# Tuning an antibody Fv against a DUF1801 domain-containing protein

The most distinctive residue at this site is a loop tyrosine, whose ring offers a broad surface for packing and whose hydroxyl can form hydrogen bonds. It belongs to a DUF1801 domain-containing protein from Nonomuraea cypriaca. All structures and binding outcomes here come from computational prediction, and none is an assay result.

Target sequence: MNDEVTQYISDTAPWQQAVCEKLRAMIHETVPAVEERLQYGKPHFLKNGHHAAVIAVARGKVSFMVFNATDIPAVKGSIRAMGNGDRKCADIEEGQEVDYKALAEILEKTTIAL

Starting Fv: VH: QVQLVQSGAEVKKPGSSVKVSCKASGGNFKEYAYSWVRQAPGQGLEWMGWIFPLLGLTNYAQKFQGRVIITADESSNTAYMELNSLKSEDTAVYYCAKRPSDGSSSSGYYKNYYLDIWGQGTMVTVSS VL: DIVLTQTPLSLPVSLGDQASISCRSSQSAVYSNGNILLHWYLQKPGQSPKLLIYKGSNRDSGVPDRFSGSGSGTDFTLKISRVEAEDLGVYFCSQVGQGSRYTFGAGTKLELK

Folding the sequences together gives this model.
Amino acid sequence: MNDEVTQYISDTAPWQQAVCEKLRAMIHETVPAVEERLQYGKPHFLKNGHHAAVIAVARGKVSFMVFNATDIPAVKGSIRAMGNGDRKCADIEEGQEVDYKALAEILEKTTIAL
Amino acid sequence: QVQLVQSGAEVKKPGSSVKVSCKASGGNFKEYAYSWVRQAPGQGLEWMGWIFPLLGLTNYAQKFQGRVIITADESSNTAYMELNSLKSEDTAVYYCAKRPSDGSSSSGYYKNYYLDIWGQGTMVTVSS
Amino acid sequence: DIVLTQTPLSLPVSLGDQASISCRSSQSAVYSNGNILLHWYLQKPGQSPKLLIYKGSNRDSGVPDRFSGSGSGTDFTLKISRVEAEDLGVYFCSQVGQGSRYTFGAGTKLELK
């Protein structure tokens, strides 16, 4: 567990801390050897030196971004395409029920070959 | 070496909008944050906002919130700044400038928050 | 947010003079993790700004060693040991603050007497 990532999460609103901690736990469970660091001011999660996921907190939301996601379909209201579709993002708002199992399945698919 | 080349000068009427482009060559476009900074005639530098395409993040100066839209097109390696509801005091040279990537080494808050490469500037004149 | 105060606003010099430009910040430019948030740019007449000194004291590539940056906390200084004609222009300091927002100082015009 990286101290800068822990500090990043501790500086967020209580509901955001709860979401971030569940995302962080899900990432470590899905990718057991995952490395964490704070990069570009956000928590980055890497498998074998390759960027796998990012948690980004903003006012009113928490974003979970996955890399290597060209083959992951975008789903309106659930996970959106970023850039040319090689990255996907789930935006989470206060009070929203989060399907962490579905996010874990996506992350497993995008990290299996890393 | 990264180069930033901006679109040409524009003359606009009050109430209209302008969209300035900033095409990057060299480097890895999505890994840099791109700021827009303007300079009215005889005045200093005024930061307007930035976009970071890798993470799809934007940030705007409070003064421009609601009037400025900063976007990026990763397929053309081009950042854009659109300023709406133009007024005469928006007459300025508009610069794009990039922040370097953090690289793969150790990270931290605010590691490389300087603007290492600047575009040539785009003059926007707002007059009736 | 952050206010950067540059002094002087105009600095008339003769070639060969030593020049000193101050930038004072309303908030510390040294973040708790040690990262230095204050940078210097030079805008020569008719040109875009160009990075000069980053992180308080590091010269950008190609910047002559007659330029030096120093400071800590809220007070930073840019010095030119022997001013040359190519050094004339407007010097700006900048700082990133909370929310990753940039602030520029008003500029210091280095010009011939």

Numbering runs sequentially along each chain. Antibody residues are labelled heavy or light, and unlabelled residues belong to the target.

At the start, heavy CDR-H2 lays hydrophobic side chains against that tyrosine, Y40, and against V54, M65 and F67. CDR-H3 follows the R37–Q39 strand to Y40, while heavy K30 and heavy E74 form salt bridges with D86 and R87, respectively. Each variant is compared with the working design, the best so far, which is initially this Fv.

## 1. Heavy S104Y and light S100I

Heavy S104 in CDR-H3 hydrogen-bonds to R37 through its backbone, while light S100 in CDR-L3 has no consistent target contact. The pair of changes is predicted to be damaging.

The new tyrosine rests against H51 and the isoleucine reaches Y40. However, heavy L54 leaves Y40, and heavy D102 loses its bond to the Y40 backbone. The added bulk may disturb the existing fit.

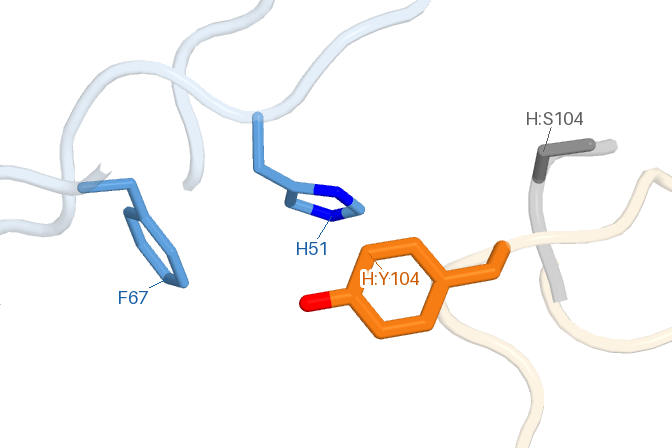
Heavy S104Y near H51 and F67, with the old binder overlaid on the new pose, the old side chain gray, the new one orange and target residues blue. Each close-up shows one of several predicted models, with close polar atoms joined by dashes; some don't hold up in repeat predictions, and the text doesn't count them.

## 2. Heavy D102L and light N33Y

Heavy D102 lies against Q39 and Y40, and its side chain hydrogen-bonds to the Y40 backbone. Light N33 in CDR-L1 only grazes E4. This variant is predicted to bind much worse.

No reliable binding arrangement emerges. Leucine cannot make the aspartate's side-chain bond, which is a plausible cause, though the light change may contribute.

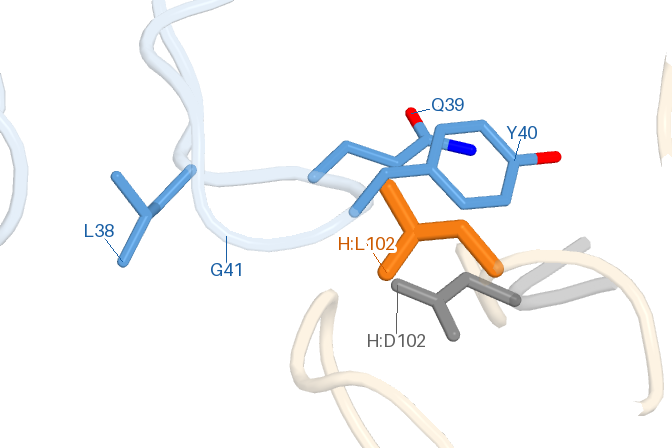
Heavy D102L overlaid on the earlier design's pose, beside L38, Q39, Y40 and G41.

## 3. Heavy L54G and heavy D102E

Heavy L54 in CDR-H2 touches both Y40 and F67, with its backbone bonded to R87. Heavy D102 holds the Y40 backbone. The modelled interaction gets far weaker.

The complex is too uncertain to interpret. Glycine removes hydrophobic surface, and glutamate keeps the charge but adds length, so either could spoil the fit around Y40.

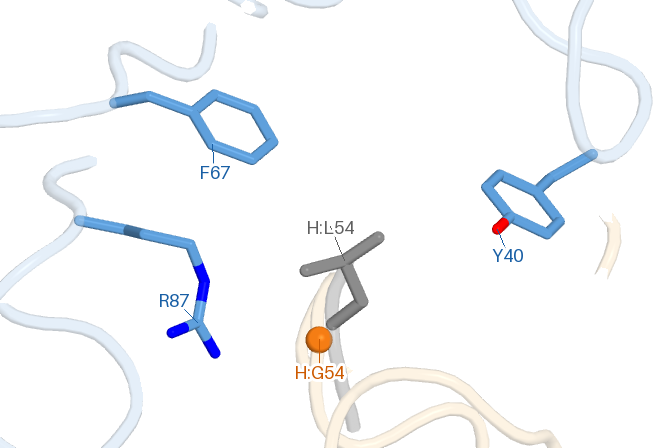
Heavy L54G overlaid on the earlier design's pose, near Y40, F67 and R87.

## 4. Heavy S104Y and heavy S107R

Heavy S104 makes its backbone bond to R37, and heavy S107 sits against L38, hydrogen-bonding to its backbone. Together the changes are predicted to be deleterious.

The tyrosine leans on R37, but the arginine finds no lasting partner. As in variant 1, heavy L54 and heavy D102 lose contacts with Y40, hinting that the shared tyrosine displaces the loops.

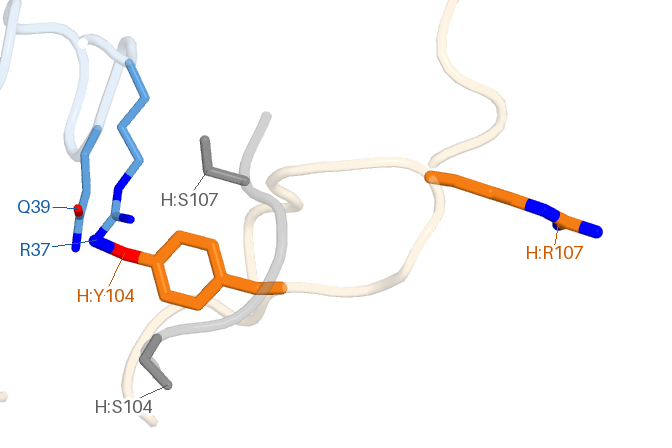
Heavy S104Y and heavy S107R near R37 and Q39, with the old binder overlaid on the new pose.

## 5. Heavy L54E and heavy S105W

Heavy L54 contacts the rings of Y40 and F67, whereas heavy S105 in CDR-H3 merely brushes R37. The result is predicted to be strongly damaging.

The Fv has no dependable placement. A carboxylate probably suits that aromatic patch poorly, although the large tryptophan could also be responsible.

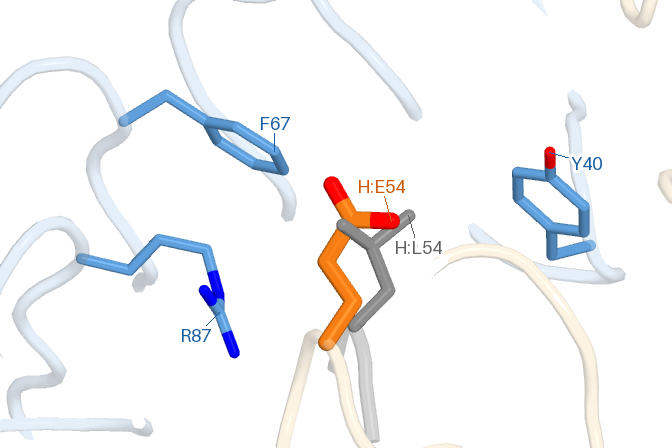
Heavy L54E overlaid on the earlier design's pose, beside Y40, F67 and R87.

## 6. Heavy R99Y and heavy S107L

Heavy R99, at the start of CDR-H3, has marginal contact with Y40. Heavy S107 bonds to the L38 backbone. This combination is predicted to bind far worse.

The tyrosine does pack against Y40, but heavy L54 and heavy D102 stop doing so, and the leucine only skims E4. The new ring appears to replace existing contacts, while leucine lacks the serine's hydroxyl.

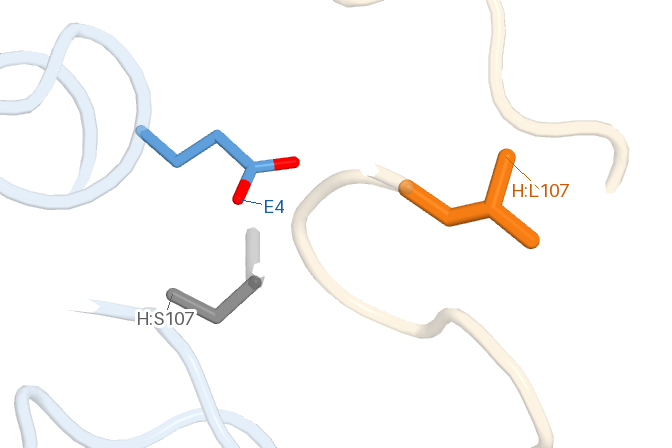
Heavy S107L near E4, with the old binder overlaid on the new pose.

## 7. Heavy R99N and heavy G103A

Heavy R99 just reaches Y40, and the backbone of heavy G103 hydrogen-bonds to Q39. The modelled interaction becomes much weaker.

The asparagine bonds to Y40, but the Fv shifts, the alanine has no stable contact, and heavy D102 releases Y40. The new bond seems a poor exchange, though either change could cause the shift.

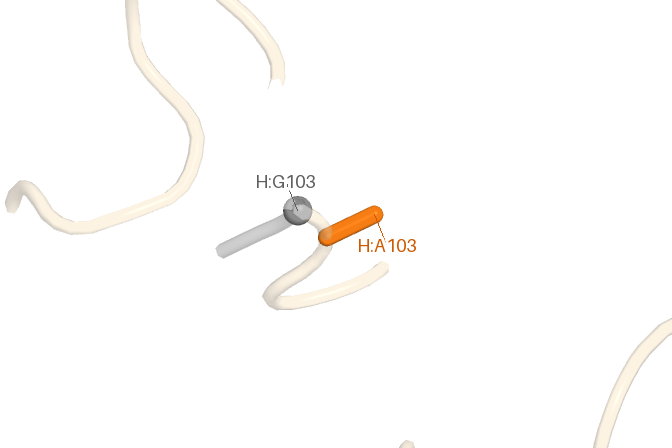
Heavy G103A, with the old binder overlaid on the new pose and no target residue close enough to draw.

## 8. Heavy S104Q and heavy S107R

These serines hydrogen-bond to R37 and the L38 backbone, respectively. Replacing them is predicted to be deleterious.

Neither new side chain settles against the target. Heavy G103 and heavy G108 also lose their backbone bonds to Q39 and L38, suggesting that the longer residues loosen the loop's alignment with the strand.

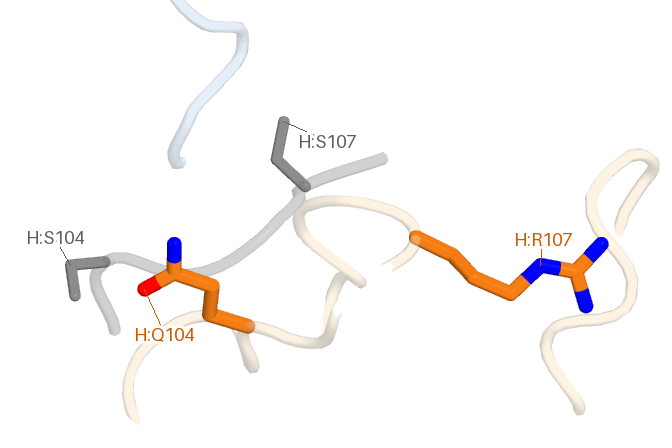
Heavy S104Q and heavy S107R, with the old binder overlaid on the new pose and no target residue within drawing range.

## 9. Heavy F52L and heavy G56D

In CDR-H2, heavy F52 rests against Y40 and heavy G56 lightly touches M82. The pair is predicted to be advantageous and becomes the working design.

Leucine keeps the Y40 contact, and aspartate forms a salt bridge with R80. Heavy L55 gains H44 and F67, and the heavy E31 backbone bonds to Y40, although heavy G108 loses its L38 bond. A smaller side chain may let the loops settle closer, and the charge pair may help, but their effects are not separated.

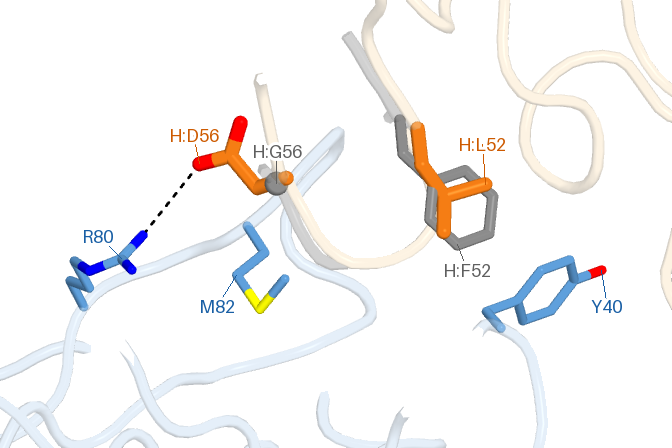
Heavy F52L and heavy G56D with Y40, R80 and M82.

## 10. Heavy G103R and heavy S106G

Heavy G103 bonds to Q39 through its backbone, and heavy S106 makes faint contact with E4. The modelled interaction gets stronger, so both changes join the working design.

Arginine retains the backbone bond and lays its long side chain against Y40 and H51. The new glycine skims R37–Q39. Heavy D102 and heavy S105 gain backbone bonds in this region, while heavy S104 loses its own. Extra packing and a more flexible turn could both contribute. Position 103 evidently has room for a side chain, despite variant 7.

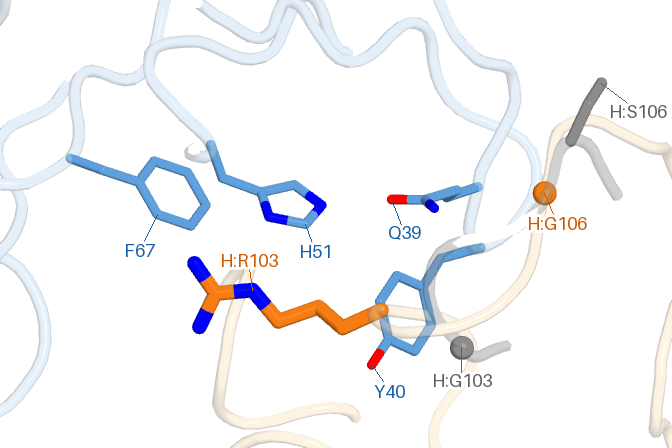
Heavy G103R and heavy S106G near Q39, Y40, H51 and F67, with the old binder overlaid on the new pose.

## 11. Heavy S101V and heavy G108Y

In the working design, heavy S101 hydrogen-bonds to Y40, and the heavy G108 backbone bonds to E4 and L38. This variant is predicted to be severely deleterious.

The Fv adopts a different pose in which neither new residue keeps a target contact. Valine lacks the hydroxyl, and tyrosine may not fit where glycine approaches the strand.

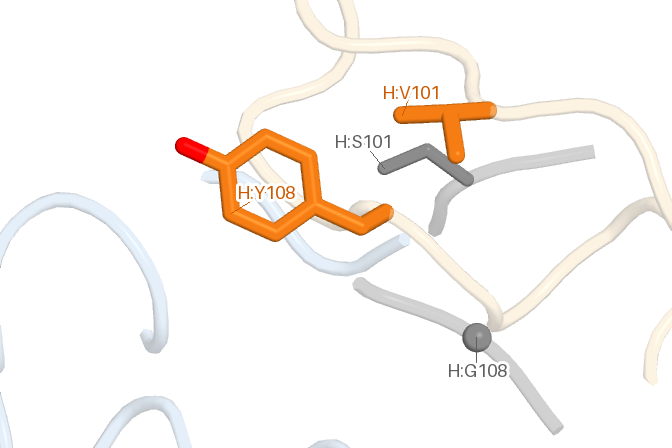
Heavy G108Y and heavy S101V, with the old binder overlaid on the new pose and no target residue near enough to show.

## 12. Heavy D56T and heavy S105A

Heavy D56 makes the R80 salt bridge, and the heavy S105 backbone bonds to Q39. The changes are predicted to be neutral, and the working design stays as it is.

Both interactions disappear, leaving threonine grazing M82 and R87 and alanine grazing R37. The salt bridge therefore looks dispensable here, which cautions against crediting it alone for variant 9.

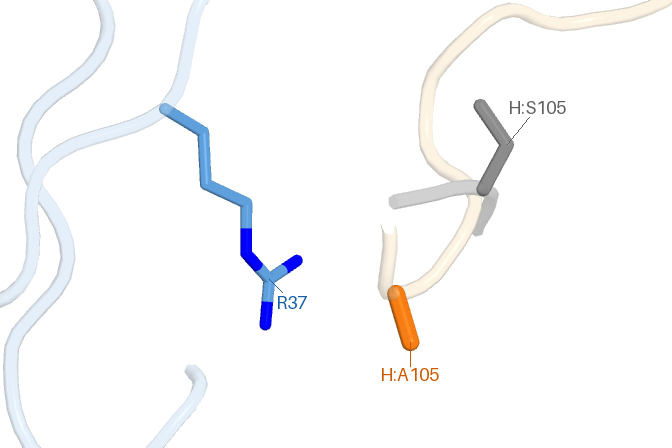
Heavy S105A near R37, with the old binder overlaid on the new pose.

## 13. Heavy L54Y and heavy Y109R

Heavy L54 contacts Y40, F67 and R87, while heavy Y109 in CDR-H3 covers L38. The variant is predicted to bind worse.

The new tyrosine keeps the leucine's contacts and adds packing and a hydrogen bond with H44. The arginine hardly engages L38, and heavy S105 and heavy S107 lose bonds to Q39 and N2. Losing the ring over L38 is a likely cost, but heavy L55 also leaves Y40, so the tyrosine may share responsibility.

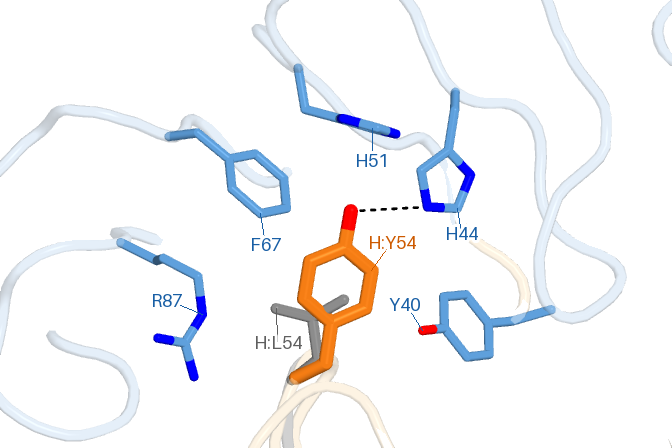
Heavy L54Y among Y40, H44, H51, F67 and R87.

## 14. Heavy S101G and heavy D102T

Heavy S101 bonds to Y40, and heavy D102 engages Q39 and Y40 through backbone and side chain. The modelled interaction gets much weaker.

No trustworthy pose results. Altering both neighbours probably dismantles the polar network around Y40.

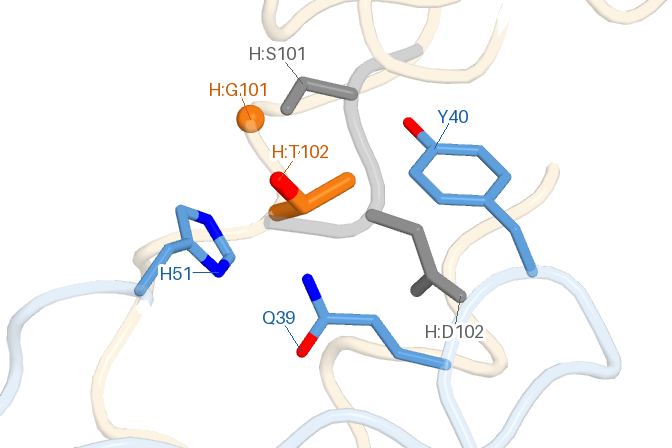
Heavy D102T and heavy S101G with Q39, Y40 and H51.

## 15. Heavy D102T and heavy G106S

Heavy D102 holds Q39 and Y40, while heavy G106, which skims R37–Q39, returns to serine. This pair is predicted to be highly damaging.

The Fv binds in another pose, with the threonine just touching E29 and the serine M1. Because earlier designs held the original site with that serine, losing the aspartate is the likelier cause.

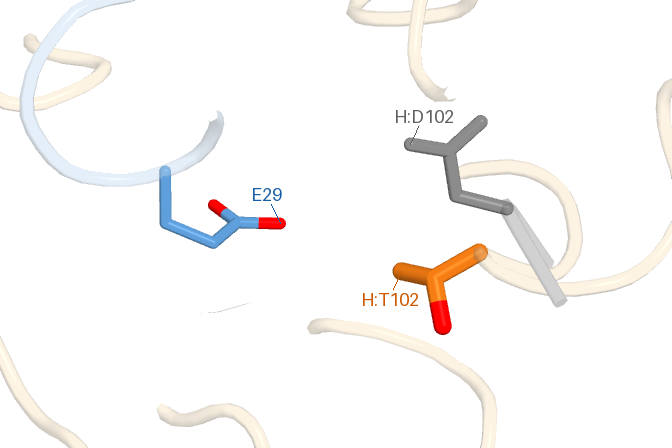
Heavy D102T near E29, with the old binder overlaid on the new pose.

## 16. Heavy S105G and heavy Y113N

Heavy S105 makes a backbone bond to Q39, and heavy Y113, late in CDR-H3, only brushes Y40 and G41. The variant is predicted to bind much worse.

Glycine keeps only glancing contacts, and asparagine has no steady one. Heavy R103 leaves Y40 and H51, and heavy L55 leaves Y40. The old residues' own contacts hardly explain so large an effect, so they may help support the loop's shape.

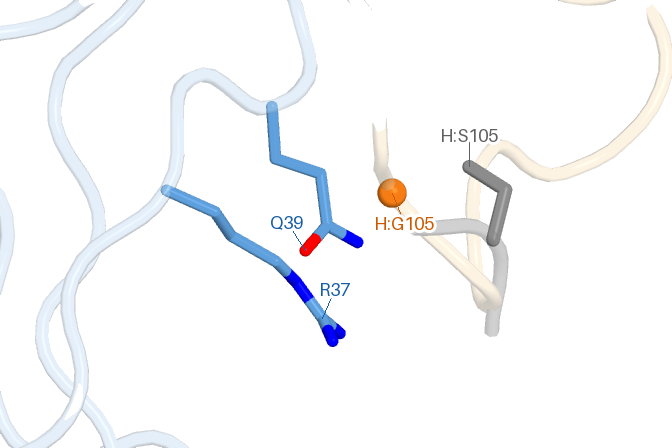
Heavy S105G beside R37 and Q39.

## What this target wants from a binder

The best design is variant 10, carrying heavy F52L, G56D, G103R and S106G. It is predicted to bind far better than the starting Fv, with a confidently modelled interface.

Final Fv: VH: QVQLVQSGAEVKKPGSSVKVSCKASGGNFKEYAYSWVRQAPGQGLEWMGWILPLLDLTNYAQKFQGRVIITADESSNTAYMELNSLKSEDTAVYYCAKRPSDRSSGSGYYKNYYLDIWGQGTMVTVSS VL: DIVLTQTPLSLPVSLGDQASISCRSSQSAVYSNGNILLHWYLQKPGQSPKLLIYKGSNRDSGVPDRFSGSGSGTDFTLKISRVEAEDLGVYFCSQVGQGSRYTFGAGTKLELK

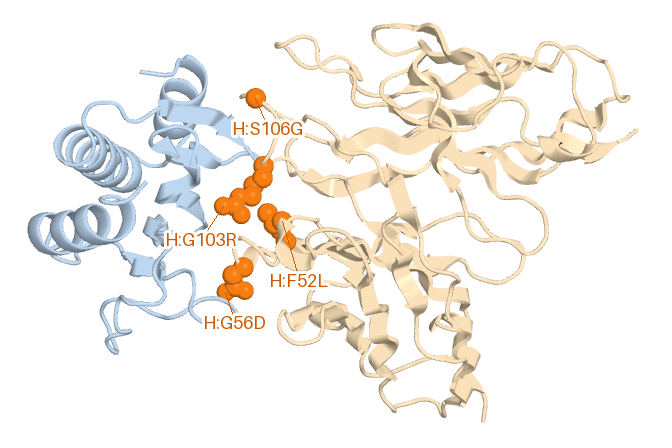
The whole final complex, with the target pale blue, the binder pale orange and side chains that differ from the start as orange spheres.

The predictions favor surrounding Y40 with both hydrophobic and polar contacts. Leucines at heavy 52, 54 and 55 cover it, with the latter two extending to F67 and heavy L55 to V54 and M65. Heavy S101 and heavy D102 supply short hydrogen-bonding side chains, and heavy R103 reaches across to H51.

Along the R37–Q39 strand, the predictions favor small residues at heavy 104–108, followed by the ring of heavy Y109 over L38. The salt bridges to D86 and R87 remain but are untested, while the one to R80 appears optional.

The changes to avoid are replacing heavy D102, putting glycine or a charge at heavy 54, and adding bulk at heavy 104–108. Changes at heavy R99 and heavy Y113 also accompany large predicted losses despite those residues' slight contacts. Since every variant pairs two changes, these preferences are inferences, but new contacts repeatedly fail to pay off when the existing hold on Y40 or its strand is lost.